# Reshaping a minibinder against an archaeal ferredoxin

Our starting design is a helical minibinder of 91 residues, and its target is a ferredoxin from a Candidatus Bathyarchaeota archaeon.

Target: MAVFLENHDVSLRRSSVVIKVRIDYERCLGCKNCIRSCTFGVLEWLDEGPIVVDPHSCHGCRECERNCPTQAIEIVEK

Starting design: PPSKKEFYKELRKAIFRIFRTTIKTAKKKGLKSAKELEKAKQDFKNSPADPSEIFEAVSKEFQKDYNSPKVLKRIQEAEEVRKKYLEALNQ

The binder's helix 1 lies across the target's stretch from E44 to P55, pairing basic side chains with acidic ones and covering L46, I51 and V53. Helix 2 and the following loop meet the target's strand around V21, while helices 2 and 3 both touch its N-terminal segment. All structures and outcomes here come from a structural model: they are plausible predictions that no experiment has checked.

Each round makes replacements in the parent, the best design so far. Replaced residues always belong to the binder.

## Round 1: R17→Y, R20→Y, Y66→V

Both arginines in helix 1 rest on the target's L46 and form salt bridges with its D47. Y66, in helix 3, grazes the target's M1. Are these replacements likely to reinforce the interaction?

Result: No, they likely undermine it. The model finds no reliable placement for the variant. Tyrosine could cover a leucine, but it cannot supply the positive charge that D47 probably favors.

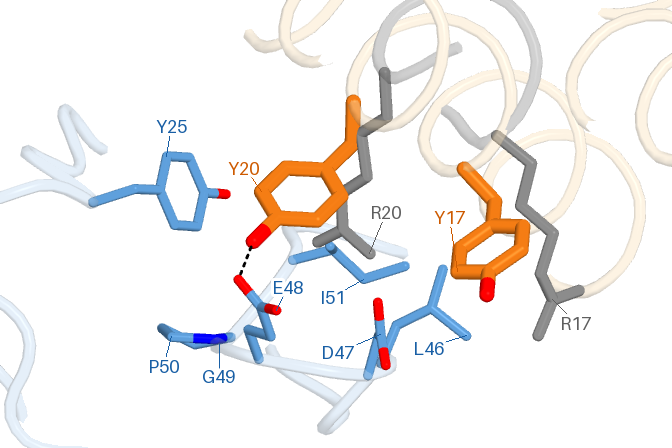
R20→Y and R17→Y near the target's L46 and D47, with old side chains in gray, new ones in orange and target residues in blue. These views use one predicted model apiece and draw its polar contacts as dashes; the text follows the consensus of the predictions, so the two can differ.

## Round 2: Y8→R, R17→Y, V58→R

In helix 1, Y8 lies against the target's D54 and R17 pairs with its D47. V58, in helix 3, contacts the target's F4. Is predicted binding weaker or stronger?

Result: Weaker, with no trustworthy arrangement of the complex. Arginine near D54 sounds attractive, but any benefit may be outweighed by removing a salt bridge and putting charge into a hydrophobic contact.

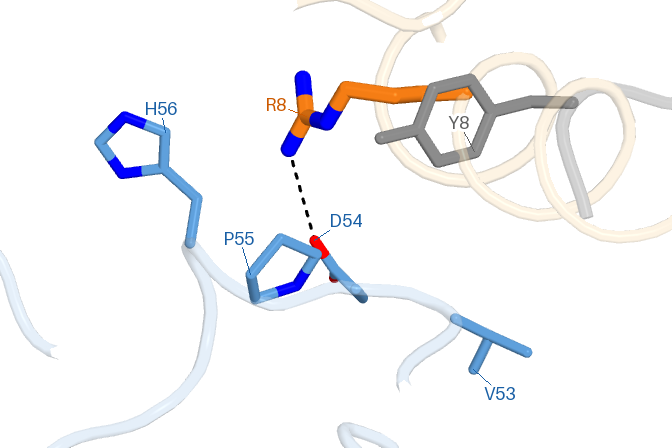
Y8→R beside the target's V53, D54, P55 and H56.

## Round 3: K13→M, A49→G, E61→R

K13, in helix 1, lies over the target's L46, I51 and V53 and pairs with its E44. The loop's A49 touches the target's H8, and E61 in helix 3 its M1. Should we expect a better binder than the parent?

Result: No, a poorer one is predicted, and its position is uncertain. Methionine mimics lysine's greasy stem but lacks the charged tip, which is one possible cause.

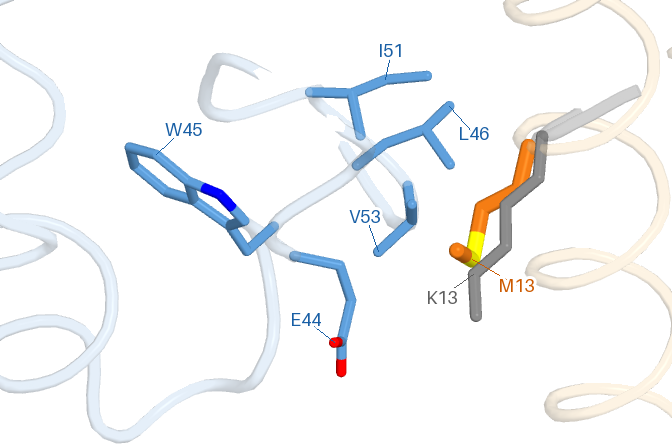
K13→M among the target's E44, L46, I51 and V53.

## Round 4: K9→F, R20→F, I54→D

K9 and R20, in helix 1, form salt bridges with the target's E44 and D47 respectively. I54, in helix 3, skims the target's L5 and H8. Are the replacements tolerated without loss of predicted affinity?

Result: No, predicted affinity falls, and no convincing complex emerges. All three make the binder more negative, which probably suits this acidic surface badly.

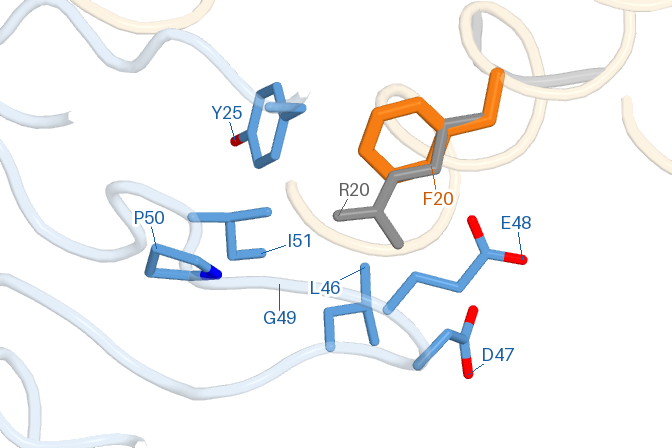
R20→F, laid onto the parent's pose, near the target's L46, D47 and E48.

## Round 5: R17→S, R20→L

Besides pairing with the target's D47, both arginines cover its L46, and R20 hydrogen-bonds to that leucine's backbone. Is modelled binding increased, decreased or unchanged?

Result: Decreased, with no dependable docking. Only these two positions change, so at least one arginine appears to matter in this parent. Neither serine nor leucine can balance an aspartate's charge.

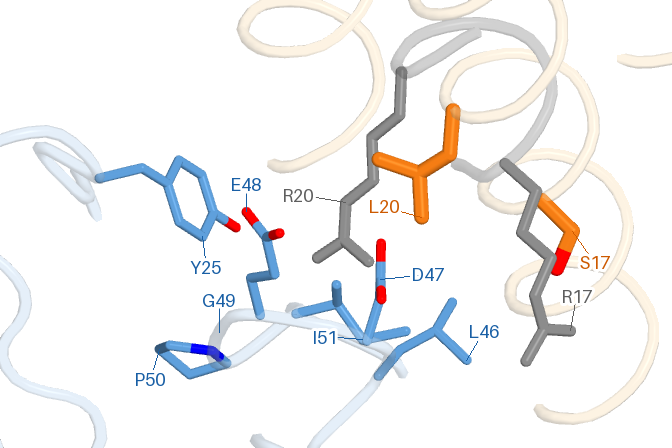
R20→L and R17→S near the target's L46 and D47.

## Round 6: R17→I, D43→P, E61→A

R17 pairs with the target's D47, while D43 in helix 2 touches its L5 and E61 its M1. Is the interaction likely to be reinforced?

Result: No, it is likely undermined, and the model cannot settle on a placement. Isoleucine gives up the salt bridge, and proline, lacking a backbone NH, may disturb helix 2.

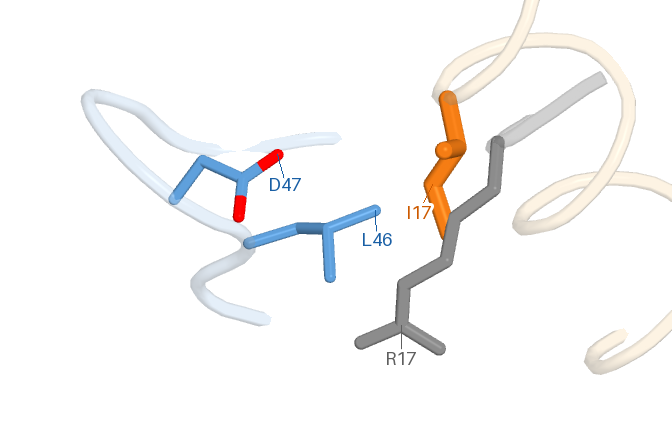
R17→I beside the target's L46 and D47.

## Round 7: Y8→Q, F16→L, A40→Q

The helix 1 aromatics Y8 and F16 rest on the target's D54 and I51 respectively. A40, in helix 2, meets its M1. Weaker or stronger in the model?

Result: Weaker, without a credible binding position. Losing two rings may reduce packing, or glutamine may crowd the space alanine occupied.

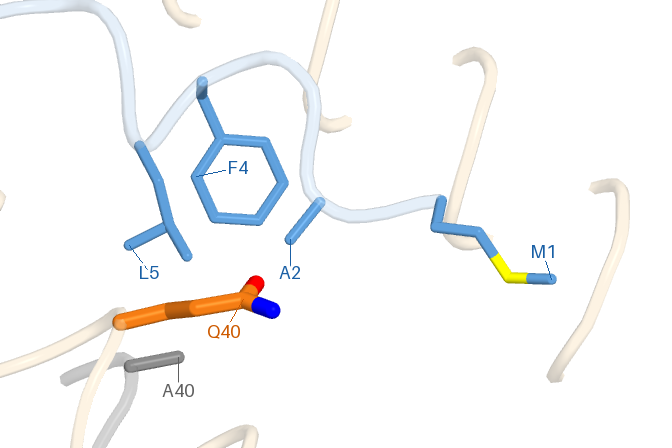
A40→Q beside the target's M1, A2, F4 and L5.

## Round 8: R12→F, N46→Q, A57→F

R12 in helix 1 and N46 in helix 2 hydrogen-bond to the target's backbone, at V52 and V21 respectively. A57, in helix 3, touches the target's F4. Is this version predicted to outdo the parent?

Result: No, it comes out as the poorer binder, with its placement unresolved. Backbone hydrogen bonds demand precise geometry: phenylalanine's side chain cannot make one, and glutamine may overreach.

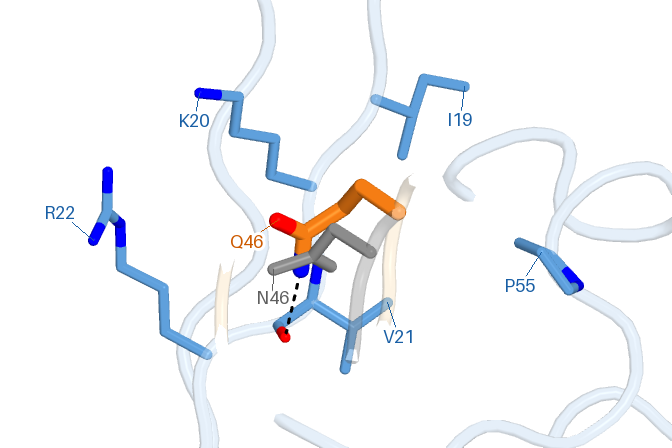
N46→Q near the target's K20, V21 and R22.

## Round 9: K45→F, S47→E, F62→Y

K45, in helix 2, lies against the target's I23 and V52. The loop's S47 brushes the target's H8, D9 and P55, and F62 in helix 3 contacts its M1. Does predicted affinity survive these replacements?

Result: Yes, and it even improves, so this becomes the parent. E47 lies along the target's K20 and forms a salt bridge with it, the likeliest source of the gain, though it is not tested alone. F45 only grazes the target, Y62 has no lasting contact, and the binder lets go of the target's L5 and L12.

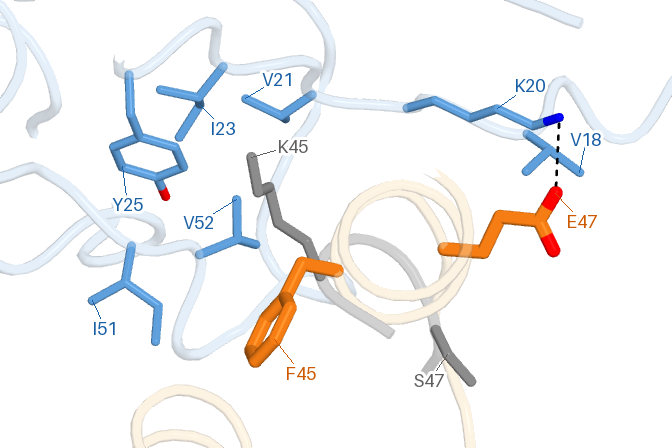
K45→F and S47→E near the target's V18, K20, V21 and V52.

## Round 10: L11→F, F16→H

Both positions are in helix 1. L11 makes no regular contact, while F16 now touches the target's Y25, L46 and I51. Does predicted binding increase, decrease or stay unchanged?

Result: It increases, and both replacements are carried forward. H16 keeps L46 and I51, and F11 stays off the target. In helix 2, Q42 gains contact with the target's R22, D43 forms a salt bridge with it, and N46 reaches the target's V52. The benefit may thus be indirect, through how the helices sit.

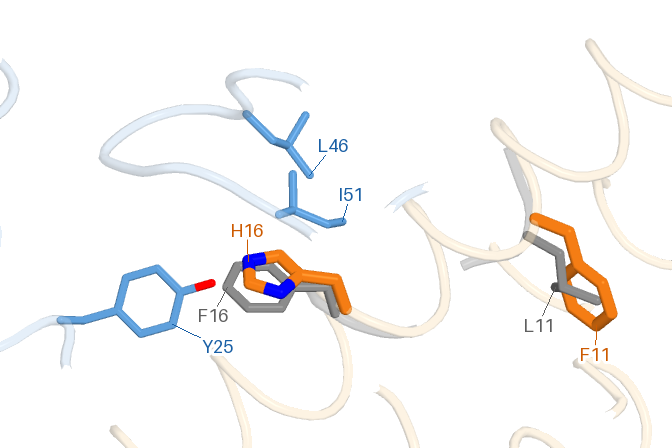
F16→H and L11→F, with the target's Y25, L46 and I51.

## Round 11: R12→Y, Q42→R

R12 hydrogen-bonds to the target's backbone at V52 and V53. Q42 does so at the target's I23 and also rests on its R22. Are these replacements likely to strengthen the interaction?

Result: No, they likely weaken it severely. The binder shifts, Y12 hardly reaches the valines, and D43 loses its salt bridge. R42 brings positive charge close to the target's R22, so repulsion probably compounds the lost hydrogen bonds.

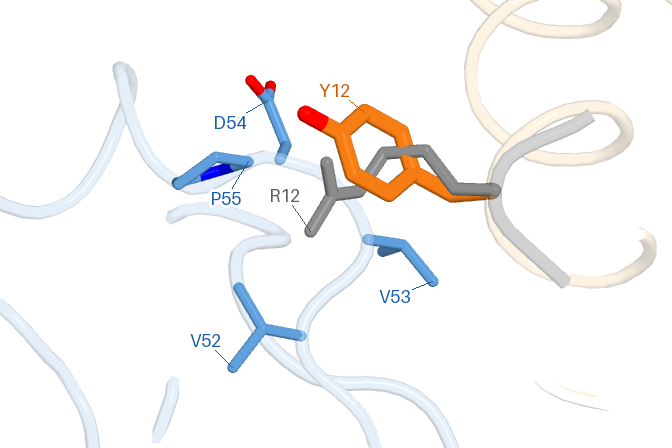
R12→Y beside the target's V52, V53 and P55.

## Round 12: I23→L, S52→D

Neither the binder's I23, in helix 1, nor its S52, in helix 3, has a persistent target contact. Weaker or stronger, as predicted?

Result: Weaker. The new residues also stay off the target, yet helix 2 loses its contacts with the target's R22 and N46 leaves its V52. Local contacts do not explain why.

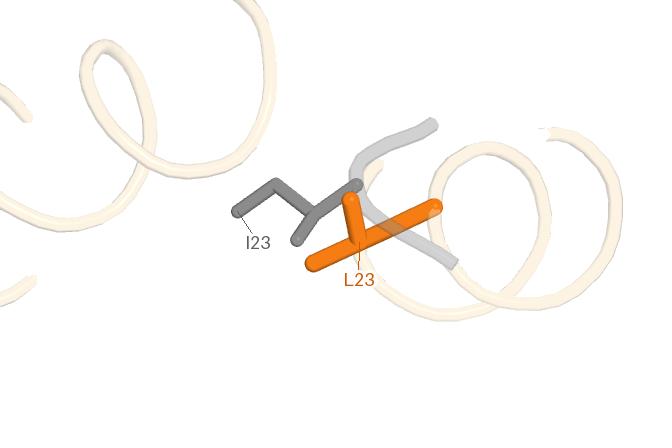
I23→L, with no target residue near enough to be drawn.

## Round 13: Y8→V, R12→V, K41→T

Y8 rests on the target's D54, and R12 holds its backbone at V52 and V53. K41, in helix 2, glances off the target's Y25. Is this a better binder than the parent in the model?

Result: No, it is predicted to be far poorer. The binder moves, and V8 and T41 make no stable contact. V12 still touches the target's V53 but cannot replace arginine's hydrogen bonds, a plausible part of the loss.

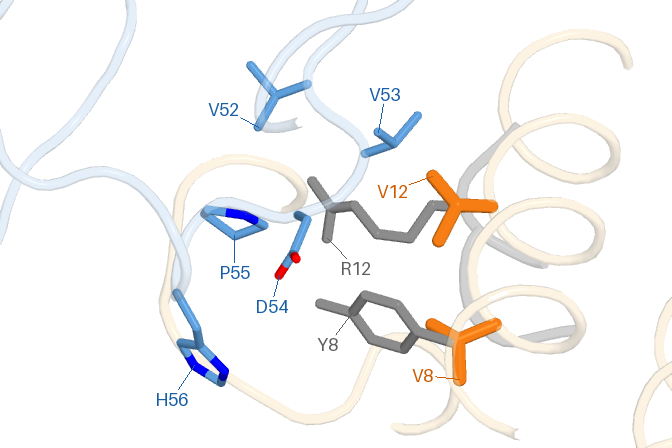
R12→V and Y8→V along the target's V52 to H56.

## Round 14: R12→W, R20→K, Q42→N

R12 and Q42 both bond to the target's backbone, and in this parent R20 pairs with the target's E48. Can these replacements be made at no cost in predicted affinity?

Result: No, the predicted loss is large. K20 of the binder pairs with the target's D47 and E48, so charge pairing survives there. W12 merely leans on the target's V53, and the shorter N42 scarcely reaches its I23, again suggesting that the backbone bonds matter.

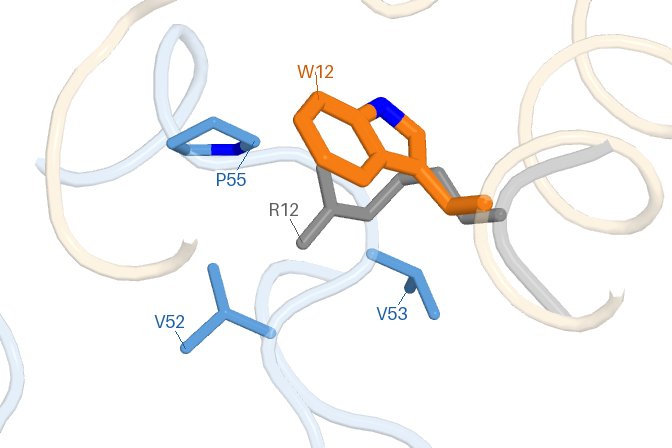
R12→W near the target's V52, V53 and P55, with the old binder laid onto the new pose.

## Round 15: K9→S, K41→Q

K9 pairs with the target's E44 and covers its V53, while K41 lightly touches its Y25. Is computed binding increased, decreased or unchanged?

Result: Decreased. Q41 keeps a faint contact, but S9 hardly reaches either partner, and helix 2 loses the target's R22. Serine probably lacks both the length and the charge for this spot.

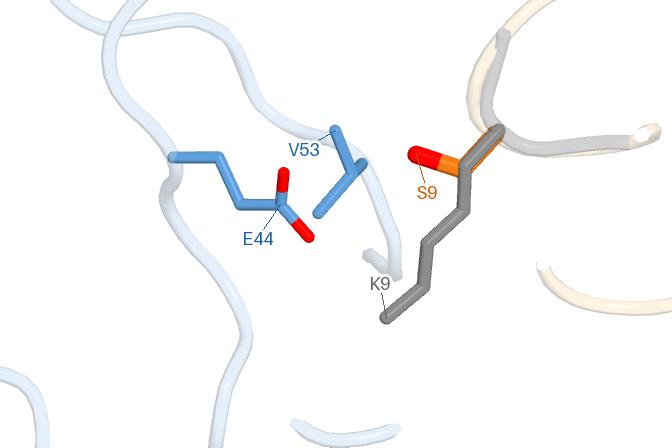
K9→S near the target's E44 and V53, with the old binder laid onto the new pose.

## Round 16: Q42→L, P48→E

Q42 bonds to the backbone of the target's I23, and the loop's P48 sits against the target's P55 and H56. Is the interaction likely to gain?

Result: No, it likely suffers greatly. E48 of the binder keeps proline's partners, but L42 loses touch and the binder shifts. Leucine's side chain cannot hydrogen-bond, and removing proline may loosen the loop.

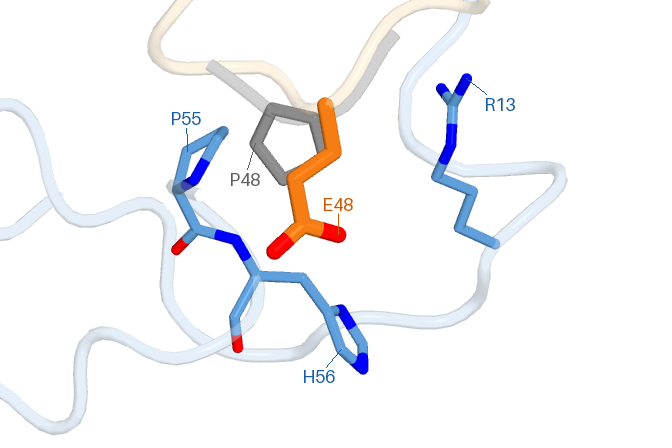
P48→E near the target's R13, P55 and H56, with the old binder laid onto the new pose.

## Round 17: R12→G, K13→Q, E47→K

R12 grips the target's backbone, K13 pairs with its E44, and E47 pairs with its K20. Do we expect weaker or stronger binding?

Result: Much weaker, and the model has no firm position for the binder. Glycine removes a side chain, glutamine removes a charge, and lysine at 47 would face another lysine. Any of these could contribute.

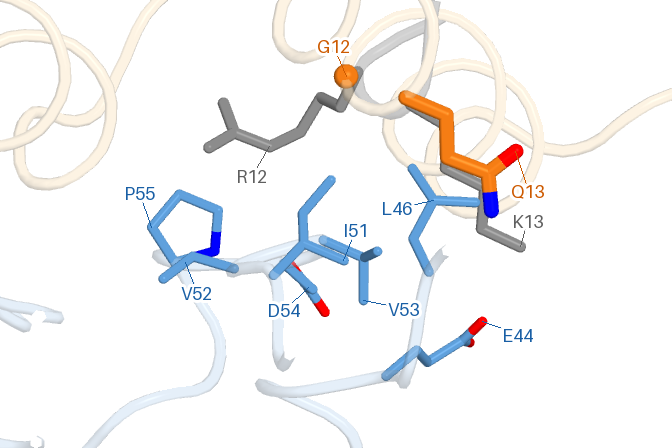
K13→Q and R12→G, laid onto the parent's pose, near the target's E44, L46, V52 and V53.

## Round 18: L31→P, K41→F, A57→K

L31 in helix 2 and A57 in helix 3 now make no consistent target contact, and K41 just brushes the target's Y25. Is this version predicted to bind better than the parent?

Result: Yes, it is predicted to be the better binder, and it becomes the parent. None of the new residues steadily touches the target. Q42 even loses contact with the target's R22, and the binder's K39 comes near that like charge. The contacts leave this gain unexplained, though an effect on the binder's own fold is possible.

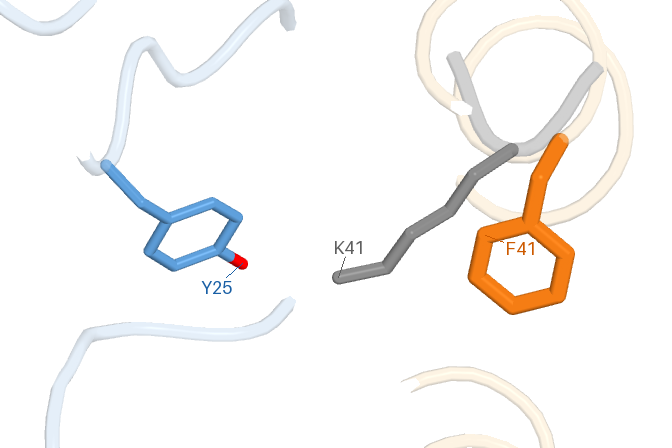
K41→F with the target's Y25.

## Round 19: K5→A, Y8→F, R20→L

In helix 1, K5 forms a salt bridge with the target's D54, Y8 skims its V53 to H56, and R20 now rests on its Y25. Is predicted affinity preserved?

Result: No, it drops sharply. L20 retains the target's Y25 and F8 grazes its V53, but A5 makes no lasting contact. The binder's E38 also approaches the target's like-charged D24. Losing the D54 salt bridge is a reasonable suspect, though not an isolated one.

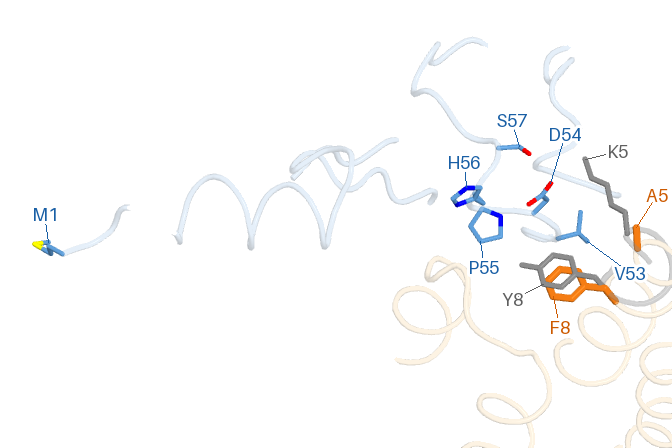
Y8→F and K5→A near the target's V53, D54, P55 and H56.

## What this target wants

The best design comes from round 18 and carries K45→F, S47→E, F62→Y, L11→F, F16→H, L31→P, K41→F and A57→K. It is predicted to bind far better than the start, with a confidently modelled interface.

Final design: PPSKKEFYKEFRKAIHRIFRTTIKTAKKKGPKSAKELEKAFQDFFNEPADPSEIFEKVSKEYQKDYNSPKVLKRIQEAEEVRKKYLEALNQ

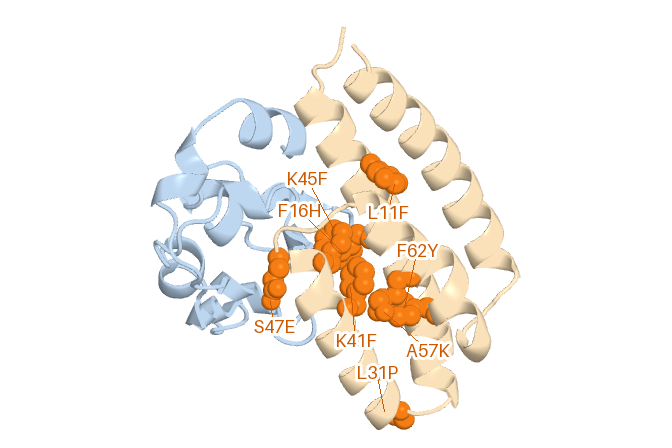
The whole final complex, with the target in pale blue, the binder in pale orange and side chains that differ from the start as orange spheres.

The predictions favor long, basic side chains on helix 1. K5 pairs with the target's D54, K9 and K13 with its E44, and R17 with its D47. The stems of the last three also cover the target's V53 or L46. Histidine suffices at binder position 16, against the target's I51, and R20 rests on the target's Y25.

They also favor hydrogen bonds to the target's backbone: from R12 to V52 and V53, from Q42 to I23, and from N46 to V21. Where the target turns basic, acids suit it, with the binder's D43 facing R22 and its E47 facing K20. The loop's P48 fits against the target's P55 and H56, while the final interface does without the target's N-terminal segment.

Since replacements always come in groups, individual assignments remain inferences. Still, the predictions argue against replacing R12 or Q42, stripping positive charge from helix 1, or putting a basic residue at binder position 42 or 47.